Side-chain substitutions in a minibinder against a Rhodobacterales thioredoxin

The starting design is a helical minibinder of 71 residues. It rests mainly against loops of its target, a thiol-disulfide isomerase and thioredoxin from Rhodobacterales.

Target sequence: MRRIVVAAVYTGGLALANAGAAQLADVPLEGDMRKLTVHDAPMETSDTPFTLQDGGEATLADFAGTPVVLNLWATWCAPCREEMPTLEALAEEAGDDLTVLTVATGRNSPEGMAAFFDEIGVENLPLHTDPRQAFARDLGVLGLPVTILIDAEGHEVARLQGEADWSAPEAAAVIAALTAD

Starting design: DEIFSEKDVVDTMYDLGDYSIFAAQEFEKANSGTMSRSQLEKILRENKKQLEITDEEIDEFFKKLVELVNQ

Predicted structure:
């Protein structure tokens, strides 16, 4: 059986030019993943800081080296309640192959965020914040929830506006492709 | 009943407490580029707990919104 190896080599420009976008290009987008916008090319992400759960400051660059699922949410966001347990399930399944960052944007008191997680049974996602919405605005976020897929090189390769079941097989296929490198 | 544009509401929400995303989402739910004062007041006062805002902050929002419109 002869493979078209020579054709793959000579189409190396296809793979080289858009490595992050190529990662997701052949993934079937089914179910809630039909909402996913896959970028034509990897995009630079925000260098705007957000506040870590412990009170420290971070940027997305601090997480480079591992793919990131970035979720922006708020305590007033009802659909965020539905999806957050599925993000926790995703984080547990992926282990060290993926970083799941959950960042509450706007006014979200520590007590309000803790109550939100208690009500939905989430124990193992971070309570990072973006209290002035500077991070959300720099990312062009216009509605919640939003989930942004970032490759290991720190480039945004896709985003999903609205809630999704991140524990479903179709989401697992997208995440498997994102983490394949 | 005063009528406000989405732009003026979102801009005022941004200036007062970083609620511009909430405001944009309420206009999308209403499928309208405008809202009356009565609609906005109902939305804000019914969501006080989730938004973690006070009646005094809502009153200040409307004061600022009217100032913006009348510039």
């Amino acid at each position: 059986m002869r493979r078209i190896v020579v054709a793959a080599v000579y189409t190396g420009g296809l793979a080289l030019a858009n490595a992050g976008a190529a990662q997701l290009a052949d993934v079937p987008l089914e179910g809630d993943m039909r909402k996913l916008t896959v970028h034509d090319a990897p995009m630079e992400t925000s260098d705007t800081p957000f506040t870590l759960q412990d009170g420290g400051e971070a940027t997305l660059a601090d997480f480079a080296g591992t793919p990131v699922v970035l979720n922006l949410w708020a305590t007033w966001c009802a659909p965020c309640r539905e999806e957050m347990p599925t993000l926790e399930a995703l984080a547990e399944e992926a282990g060290d192959d993926l970083t799941v960052l959950t960042v509450a944007t706007g006014r979200n008191s520590p007590e309000g965020m803790a109550a939100f997680f208690d009500e939905i049974g989430v124990e193992n996602l971070p309570l990072h914040t973006d209290p002035r919405q500077a991070f959300a605005r720099d990312l062009g976020v216009l509605g919640l929830p939003v989930t942004i897929l970032i490759d290991a090189e720190g480039h945004e390769v896709a985003r999903l506006q609205g809630e999704a079941d991140w524990s479903a097989p179709e989401a697992a296929a997208v995440i498997a492709a994102l983490t394949a490198d | 009943d005063e009528i406000f544009s989405e732009k003026d509401v979102v801009d005022t929400m941004y200036d007062l407490g970083d609620y511009s995303i909430f405001a944009a989402q309420e206009f999308e739910k209403a499928n309208s580029g405008t809202m009356s004062r009565s609609q906005l007041e109902k939305i804000l006062r019914e969501n006080k707990k989730q938004l973690e805002i006070t009646d005094e902050e809502i009153d200040e929002f409307f004061k600022k919104l009217v100032e913006l419109v009348n510039q």

The binder's Ile21, Phe22, Gln25, Gln50 and Leu51 gather around target Trp76. Binder Tyr19, Glu52 and Glu57 engage target Arg107, while binder Tyr14 meets target Arg137. All structures here, and all verdicts on binding, come from computation rather than experiment. Each design is built on, and compared with, the best one so far, called the parent.

Problem 1. Binder Asp18, in a loop, lies against target Arg132 and Gln133, and binder Phe22, in helix 2, against target Trp76. What does D18L+F22Y do?

Solution. The pair is predicted to boost binding and is carried forward. Leu18 keeps only a backbone hydrogen bond to Gln133, Tyr22 stays on Trp76, and binder Asp11 gains a salt bridge to target Arg137. Neither substitution can be credited alone.

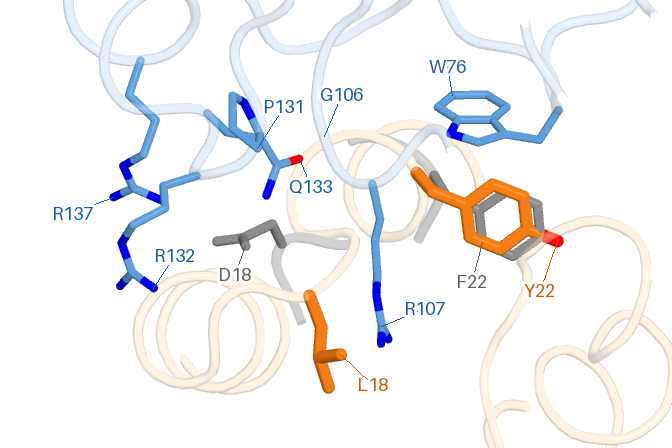
D18L+F22Y, with old side chains gray, new ones orange and target residues, including Trp76, Arg132 and Gln133, blue. The close-ups each come from a single predicted structure, whose polar contacts are dashed; a bond that most other predictions lack is treated as absent in the text.

Problem 2. Binder Tyr22 rests on target Trp76. What follows when Y22F removes its hydroxyl?

Solution. The design scores far below the parent and cannot be placed reliably on the target. The hydroxyl seems to matter in this background, though the contacts do not show why.

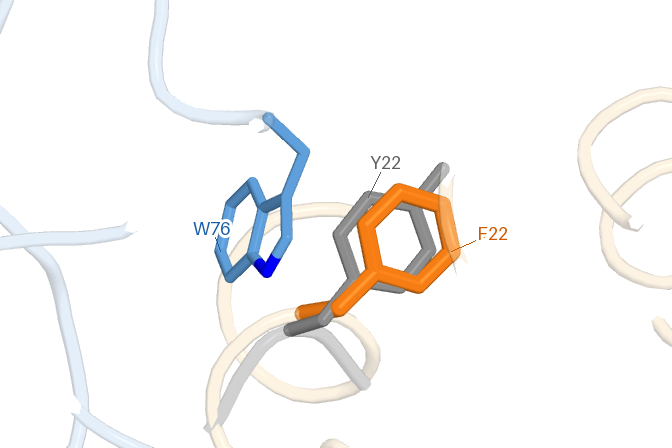
Y22F beside target Trp76.

Problem 3. Binder Asp11, in helix 1, pairs with target Arg137, and binder Tyr22 touches target Trp76. How does D11E+Y22F fare?

Solution. It comes out ahead in the prediction and becomes the parent. Glu11 keeps the salt bridge, Phe22 sits on Trp76, and binder Tyr19 gains hydrogen bonds to target Asn108. Only D11E separates this design from the previous one, so the longer acid may reach Arg137 more comfortably.

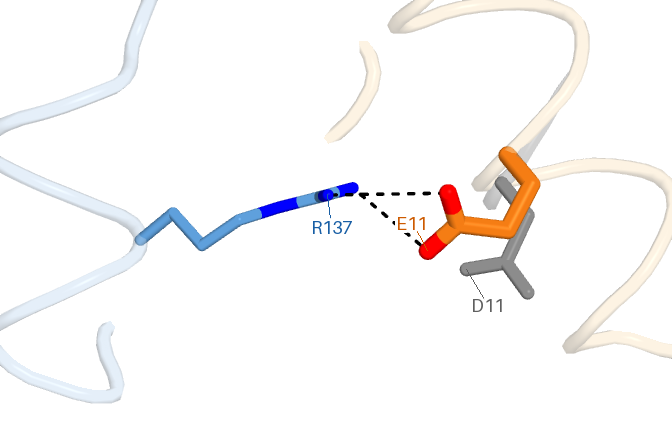
D11E beside target Arg137.

Problem 4. The binder's loop residue Tyr19 lies against target Trp76, Gly106, Arg107 and Asn108, hydrogen bonding to the last. What is the effect of Y19D?

Solution. It is predicted to strengthen binding and is kept. Asp19 trades those contacts for hydrogen bonds to target Trp76 and Gln133. A compact polar group probably suits this spot better than a bulky ring.

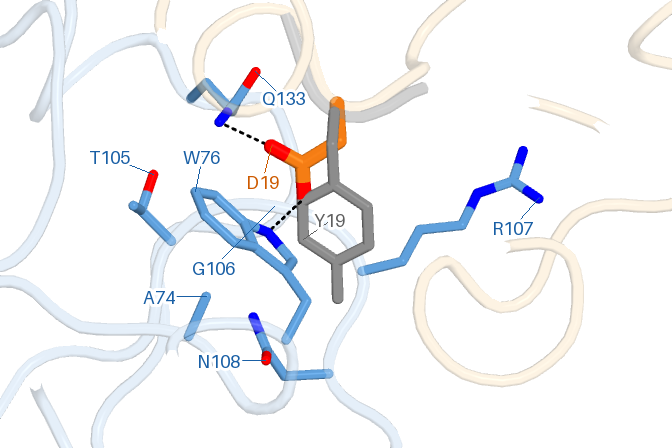
Y19D among target Trp76, Arg107, Asn108 and Gln133.

Problem 5. Binder Leu18 only grazes target Arg107 and Gln133. What does L18G do?

Solution. The design scores about level with the parent, which stays. Gly18 just brushes Gln133, suggesting that the leucine side chain adds little.

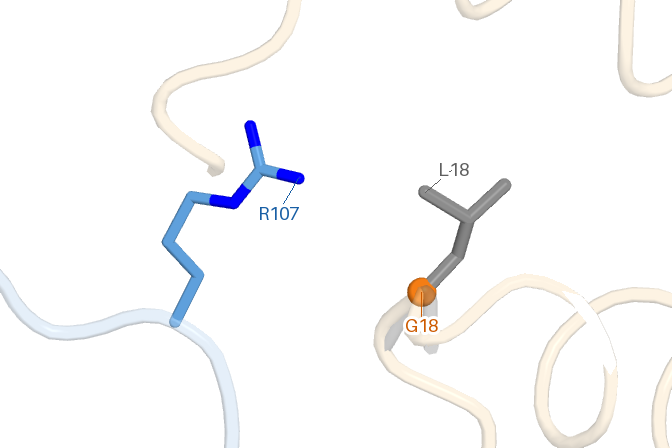
L18G near target Arg107.

Problem 6. Binder Glu11 pairs with target Arg137, while binder Ile21, in helix 2, nestles among target Trp76, Gln133 and Val141 through Leu144. How does E11Q+I21F compare?

Solution. It is predicted to weaken binding greatly. Neutral Gln11 holds no lasting contact, and Phe21 reaches target Thr105 and Ala136 but leaves Gly143. The lost charge, the larger ring or both could be responsible.

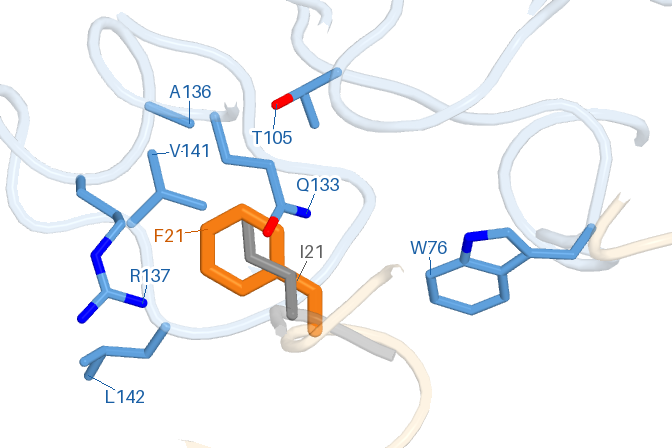
I21F among target Trp76, Thr105, Ala136 and Val141.

Problem 7. Binder Asp19 hydrogen bonds to target Trp76 and Gln133, and the binder's loop residue Glu52 to target Arg107 and Ser109. What comes of D19Y+E52R?

Solution. The design falls far behind in the prediction, with no dependable bound arrangement. Tyrosine has already trailed aspartate here, and an arginine near Arg107 may add charge repulsion.

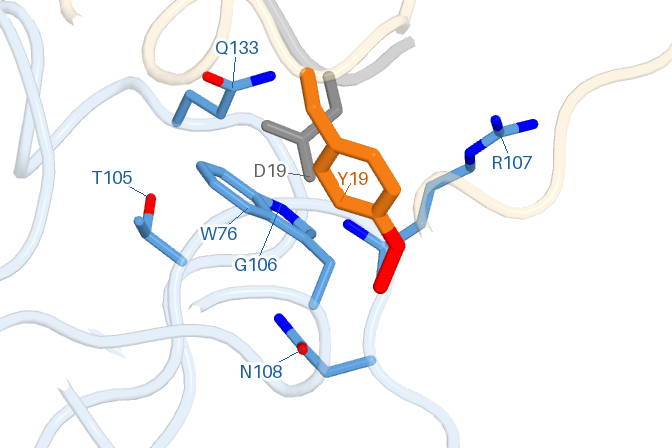
D19Y near target Trp76, Arg107 and Gln133.

Problem 8. In the binder's loop, Gly17 skims target Arg107 and Arg132, and Asp19 bonds to target Trp76 and Gln133. What does G17H+D19L do?

Solution. It is predicted to diminish binding sharply. His17 leans on Arg132, and Leu19 on target Trp76 and Gly106. Leucine's side chain cannot hydrogen bond, a plausible cost, although replacing a flexible glycine could also strain the loop.

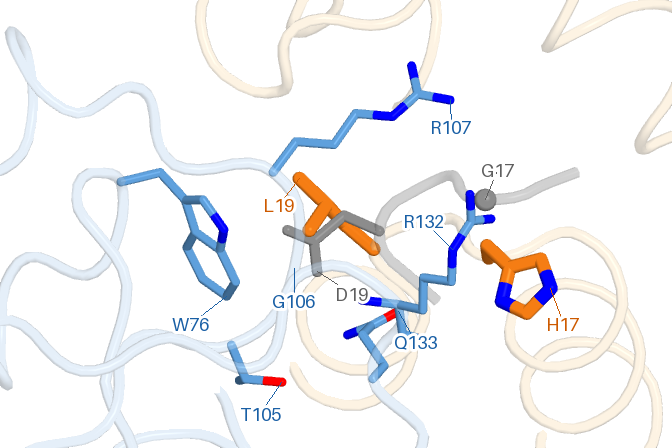
G17H+D19L with target Trp76, Gly106, Arg132 and Gln133.

Problem 9. Binder Tyr14, in helix 1, lies against target Gln133 and Arg137, and binder Asp19 bonds to target Trp76 and Gln133. Where does Y14D+D19Y land?

Solution. It scores far below the parent, and its position on the target is uncertain. The return of Tyr19 probably contributes, and the short Asp14 may offer too little surface to Arg137.

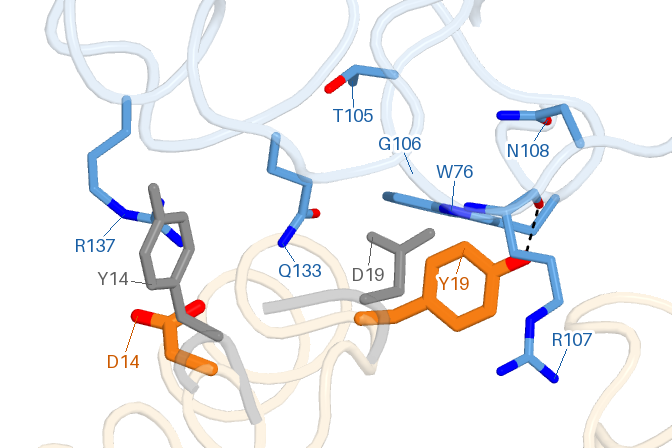
Y14D+D19Y with target Trp76, Gln133 and Arg137.

Problem 10. Binder Asp19 bonds to target Trp76 and Gln133, and binder Gln50, in helix 3, touches the same tryptophan. What about D19H+Q50S?

Solution. Predicted binding is about unchanged, and the parent stays. His19 hydrogen bonds to Trp76 and the backbone of target Arg107, while Ser50 still touches Trp76. Histidine's polar ring may be able to stand in for aspartate.

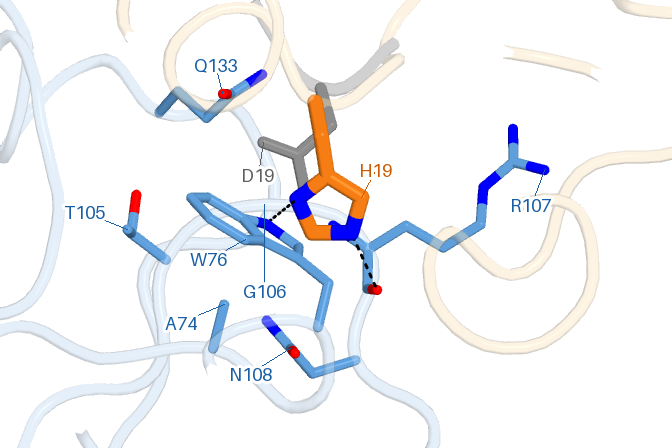
D19H among target Trp76, Gly106 and Arg107.

Problem 11. The ring of binder Tyr14 contacts target Gln133 and Arg137. How does Y14E fare?

Solution. It comes out roughly even in the prediction and is not kept. Glu14 still lies along Arg137, but binder Glu11 loses its salt bridge. Neither the ring nor that bridge appears essential here, perhaps because the new acid compensates.

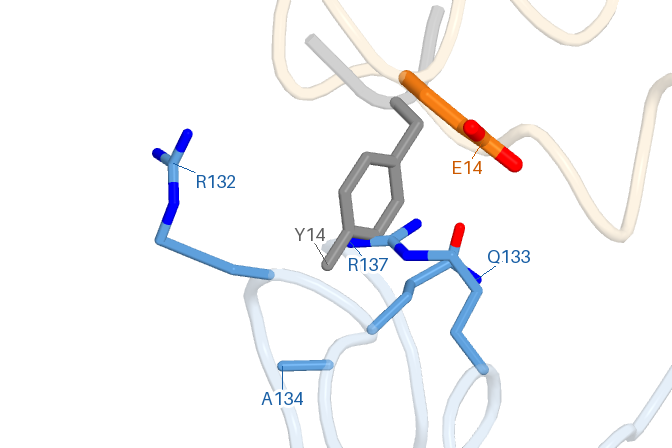
Y14E beside target Gln133 and Arg137.

Problem 12. Binder Asp19 bonds to target Trp76 and Gln133, and binder Leu51, in helix 3, presses against that tryptophan. What does D19M+L51V do?

Solution. The design comes out far behind in the prediction. Met19 touches target Trp76, Gly106 and Arg107 without hydrogen bonds, and Val51 remains on Trp76. Lost polarity at binder position 19 or the shorter reach of valine could explain it.

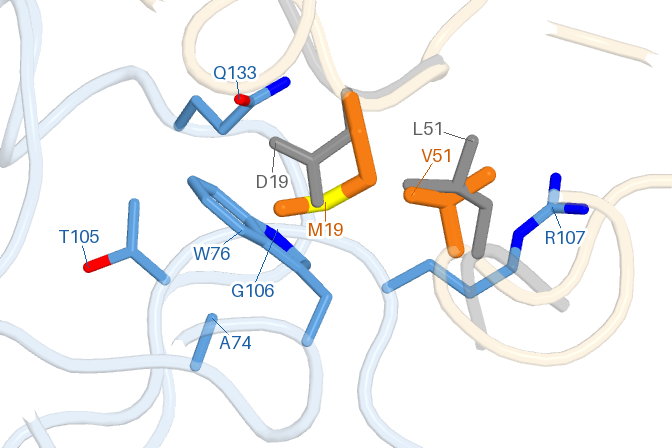
D19M+L51V with target Trp76, Gly106 and Arg107.

Problem 13. Binder Gln25, in helix 2, contacts target Trp76 and Gly143 and hydrogen bonds to the backbone of target Leu144. What follows from Q25R?

Solution. The design scores on a par with the parent, which is retained. Arg25 keeps only the Trp76 contact, so the bond to Leu144 seems dispensable.

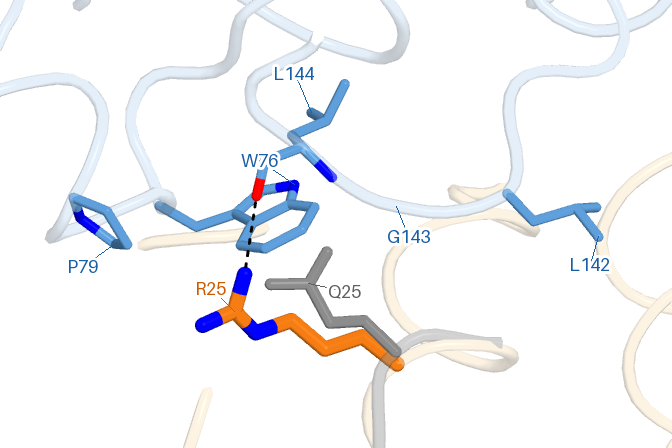
Q25R near target Trp76, Gly143 and Leu144.

Problem 14. Binder Ile21 sits among target Trp76, Gln133 and Val141 through Leu144, and binder Glu52 bonds to target Arg107 and Ser109. How does I21M+E52T compare?

Solution. It is predicted to weaken binding. Met21 gains target Thr105 but loses Gln133 and Gly143, while Thr52 bonds to Arg107 and gives up Ser109. Either set of losses might account for the decline.

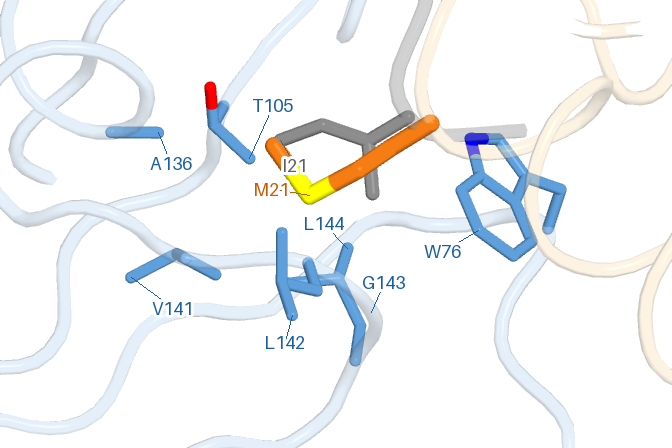
I21M among target Trp76, Thr105, Val141 and Leu144.

Problem 15. Binder Ile21 fits between target Trp76 and the Val141 loop, and binder Glu52 holds target Arg107 and Ser109. What does I21W+E52D do?

Solution. It scores far below the parent, and no trustworthy complex emerges. Tryptophan may be too large for the space, and aspartate may be too short to reach Ser109.

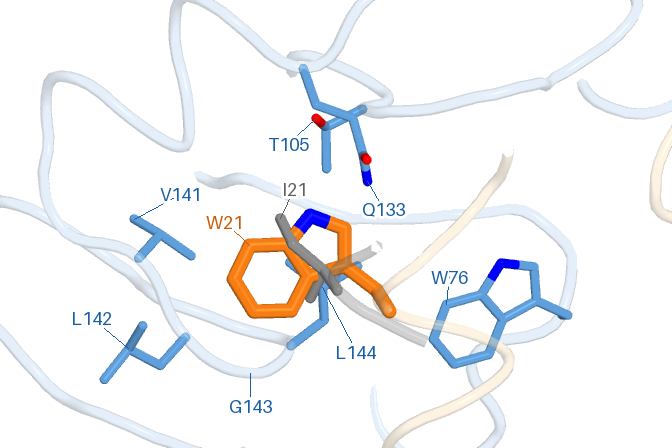
I21W among target Trp76, Gln133, Val141 and Leu144.

Problem 16. Binder Asp19 bonds to target Trp76 and Gln133, and binder Gln25 meets target Trp76, Gly143 and Leu144. What is the effect of D19W+Q25I?

Solution. It is predicted to diminish binding greatly. Trp19 lies against target Trp76, Gly106 and Arg107 without hydrogen bonding, and Ile25 loses the bond to Leu144. Since Q25R sheds that bond harmlessly, Trp19 is the likelier cause, though it is not tested alone.

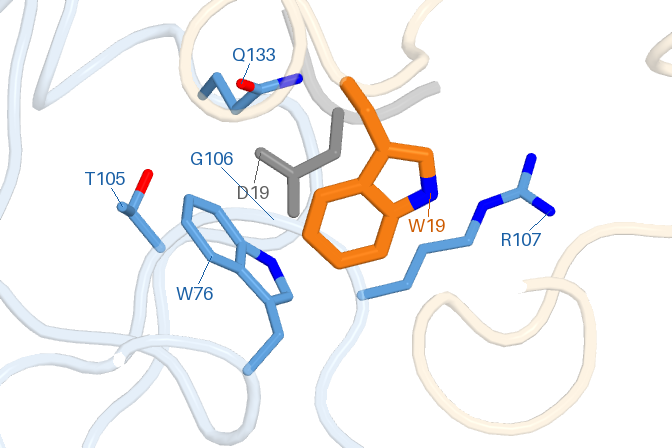
D19W near target Trp76, Gly106 and Arg107.

Problem 17. The binder's loop residue Ile53 makes only glancing contact with target Arg107. How does I53L fare?

Solution. Predicted binding stays about the same, and the parent stands. Leu53 is just as peripheral. Binder Asp19 loses its hydrogen bond to target Trp76, which suggests that this bond alone does not explain aspartate's advantage.

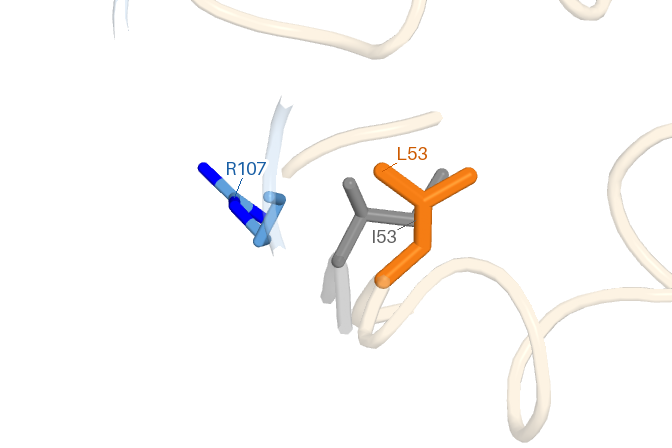
I53L near target Arg107.

The best design overall is the one from Problem 4, which carries D11E+D18L+Y19D and scores far above the start in the prediction. Its interface is modelled with confidence.

Final design: DEIFSEKDVVETMYDLGLDSIFAAQEFEKANSGTMSRSQLEKILRENKKQLEITDEEIDEFFKKLVELVNQ

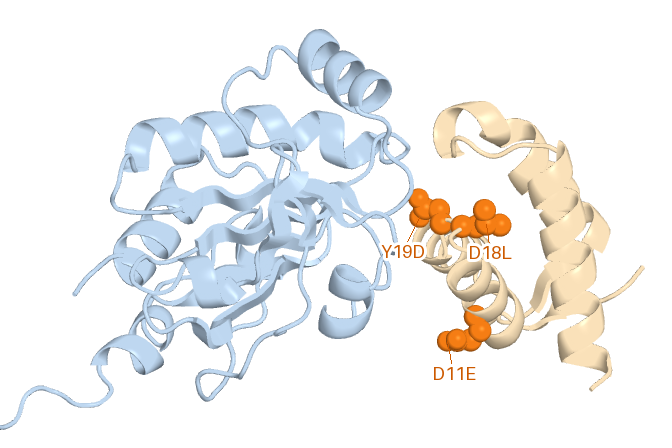
The final complex, with the target pale blue, the binder pale orange and the side chains changed by D11E+D18L+Y19D as orange spheres.

The predictions favor a binder that surrounds target Trp76, here with Ile21, Phe22, Gln25, Gln50 and Leu51, and places polar groups around that core. Binder position 19 does best with a compact hydrogen-bonding side chain, aspartate or possibly histidine, next to Ser20, which bonds to target Gln133. Glutamate is favored over aspartate at binder position 11, facing target Arg137. Binder Glu52 holds target Arg107 and Ser109, and binder Glu57 adds a salt bridge to Arg107. Binder positions 14, 18, 25, 50 and 53 each tolerate at least one alternative.

The predictions disfavor tyrosine at binder position 19. On the less certain evidence of paired substitutions, they also disfavor leucine, methionine or tryptophan there, longer or bulkier replacements for binder Ile21, and shortening binder Glu52 or reversing its charge.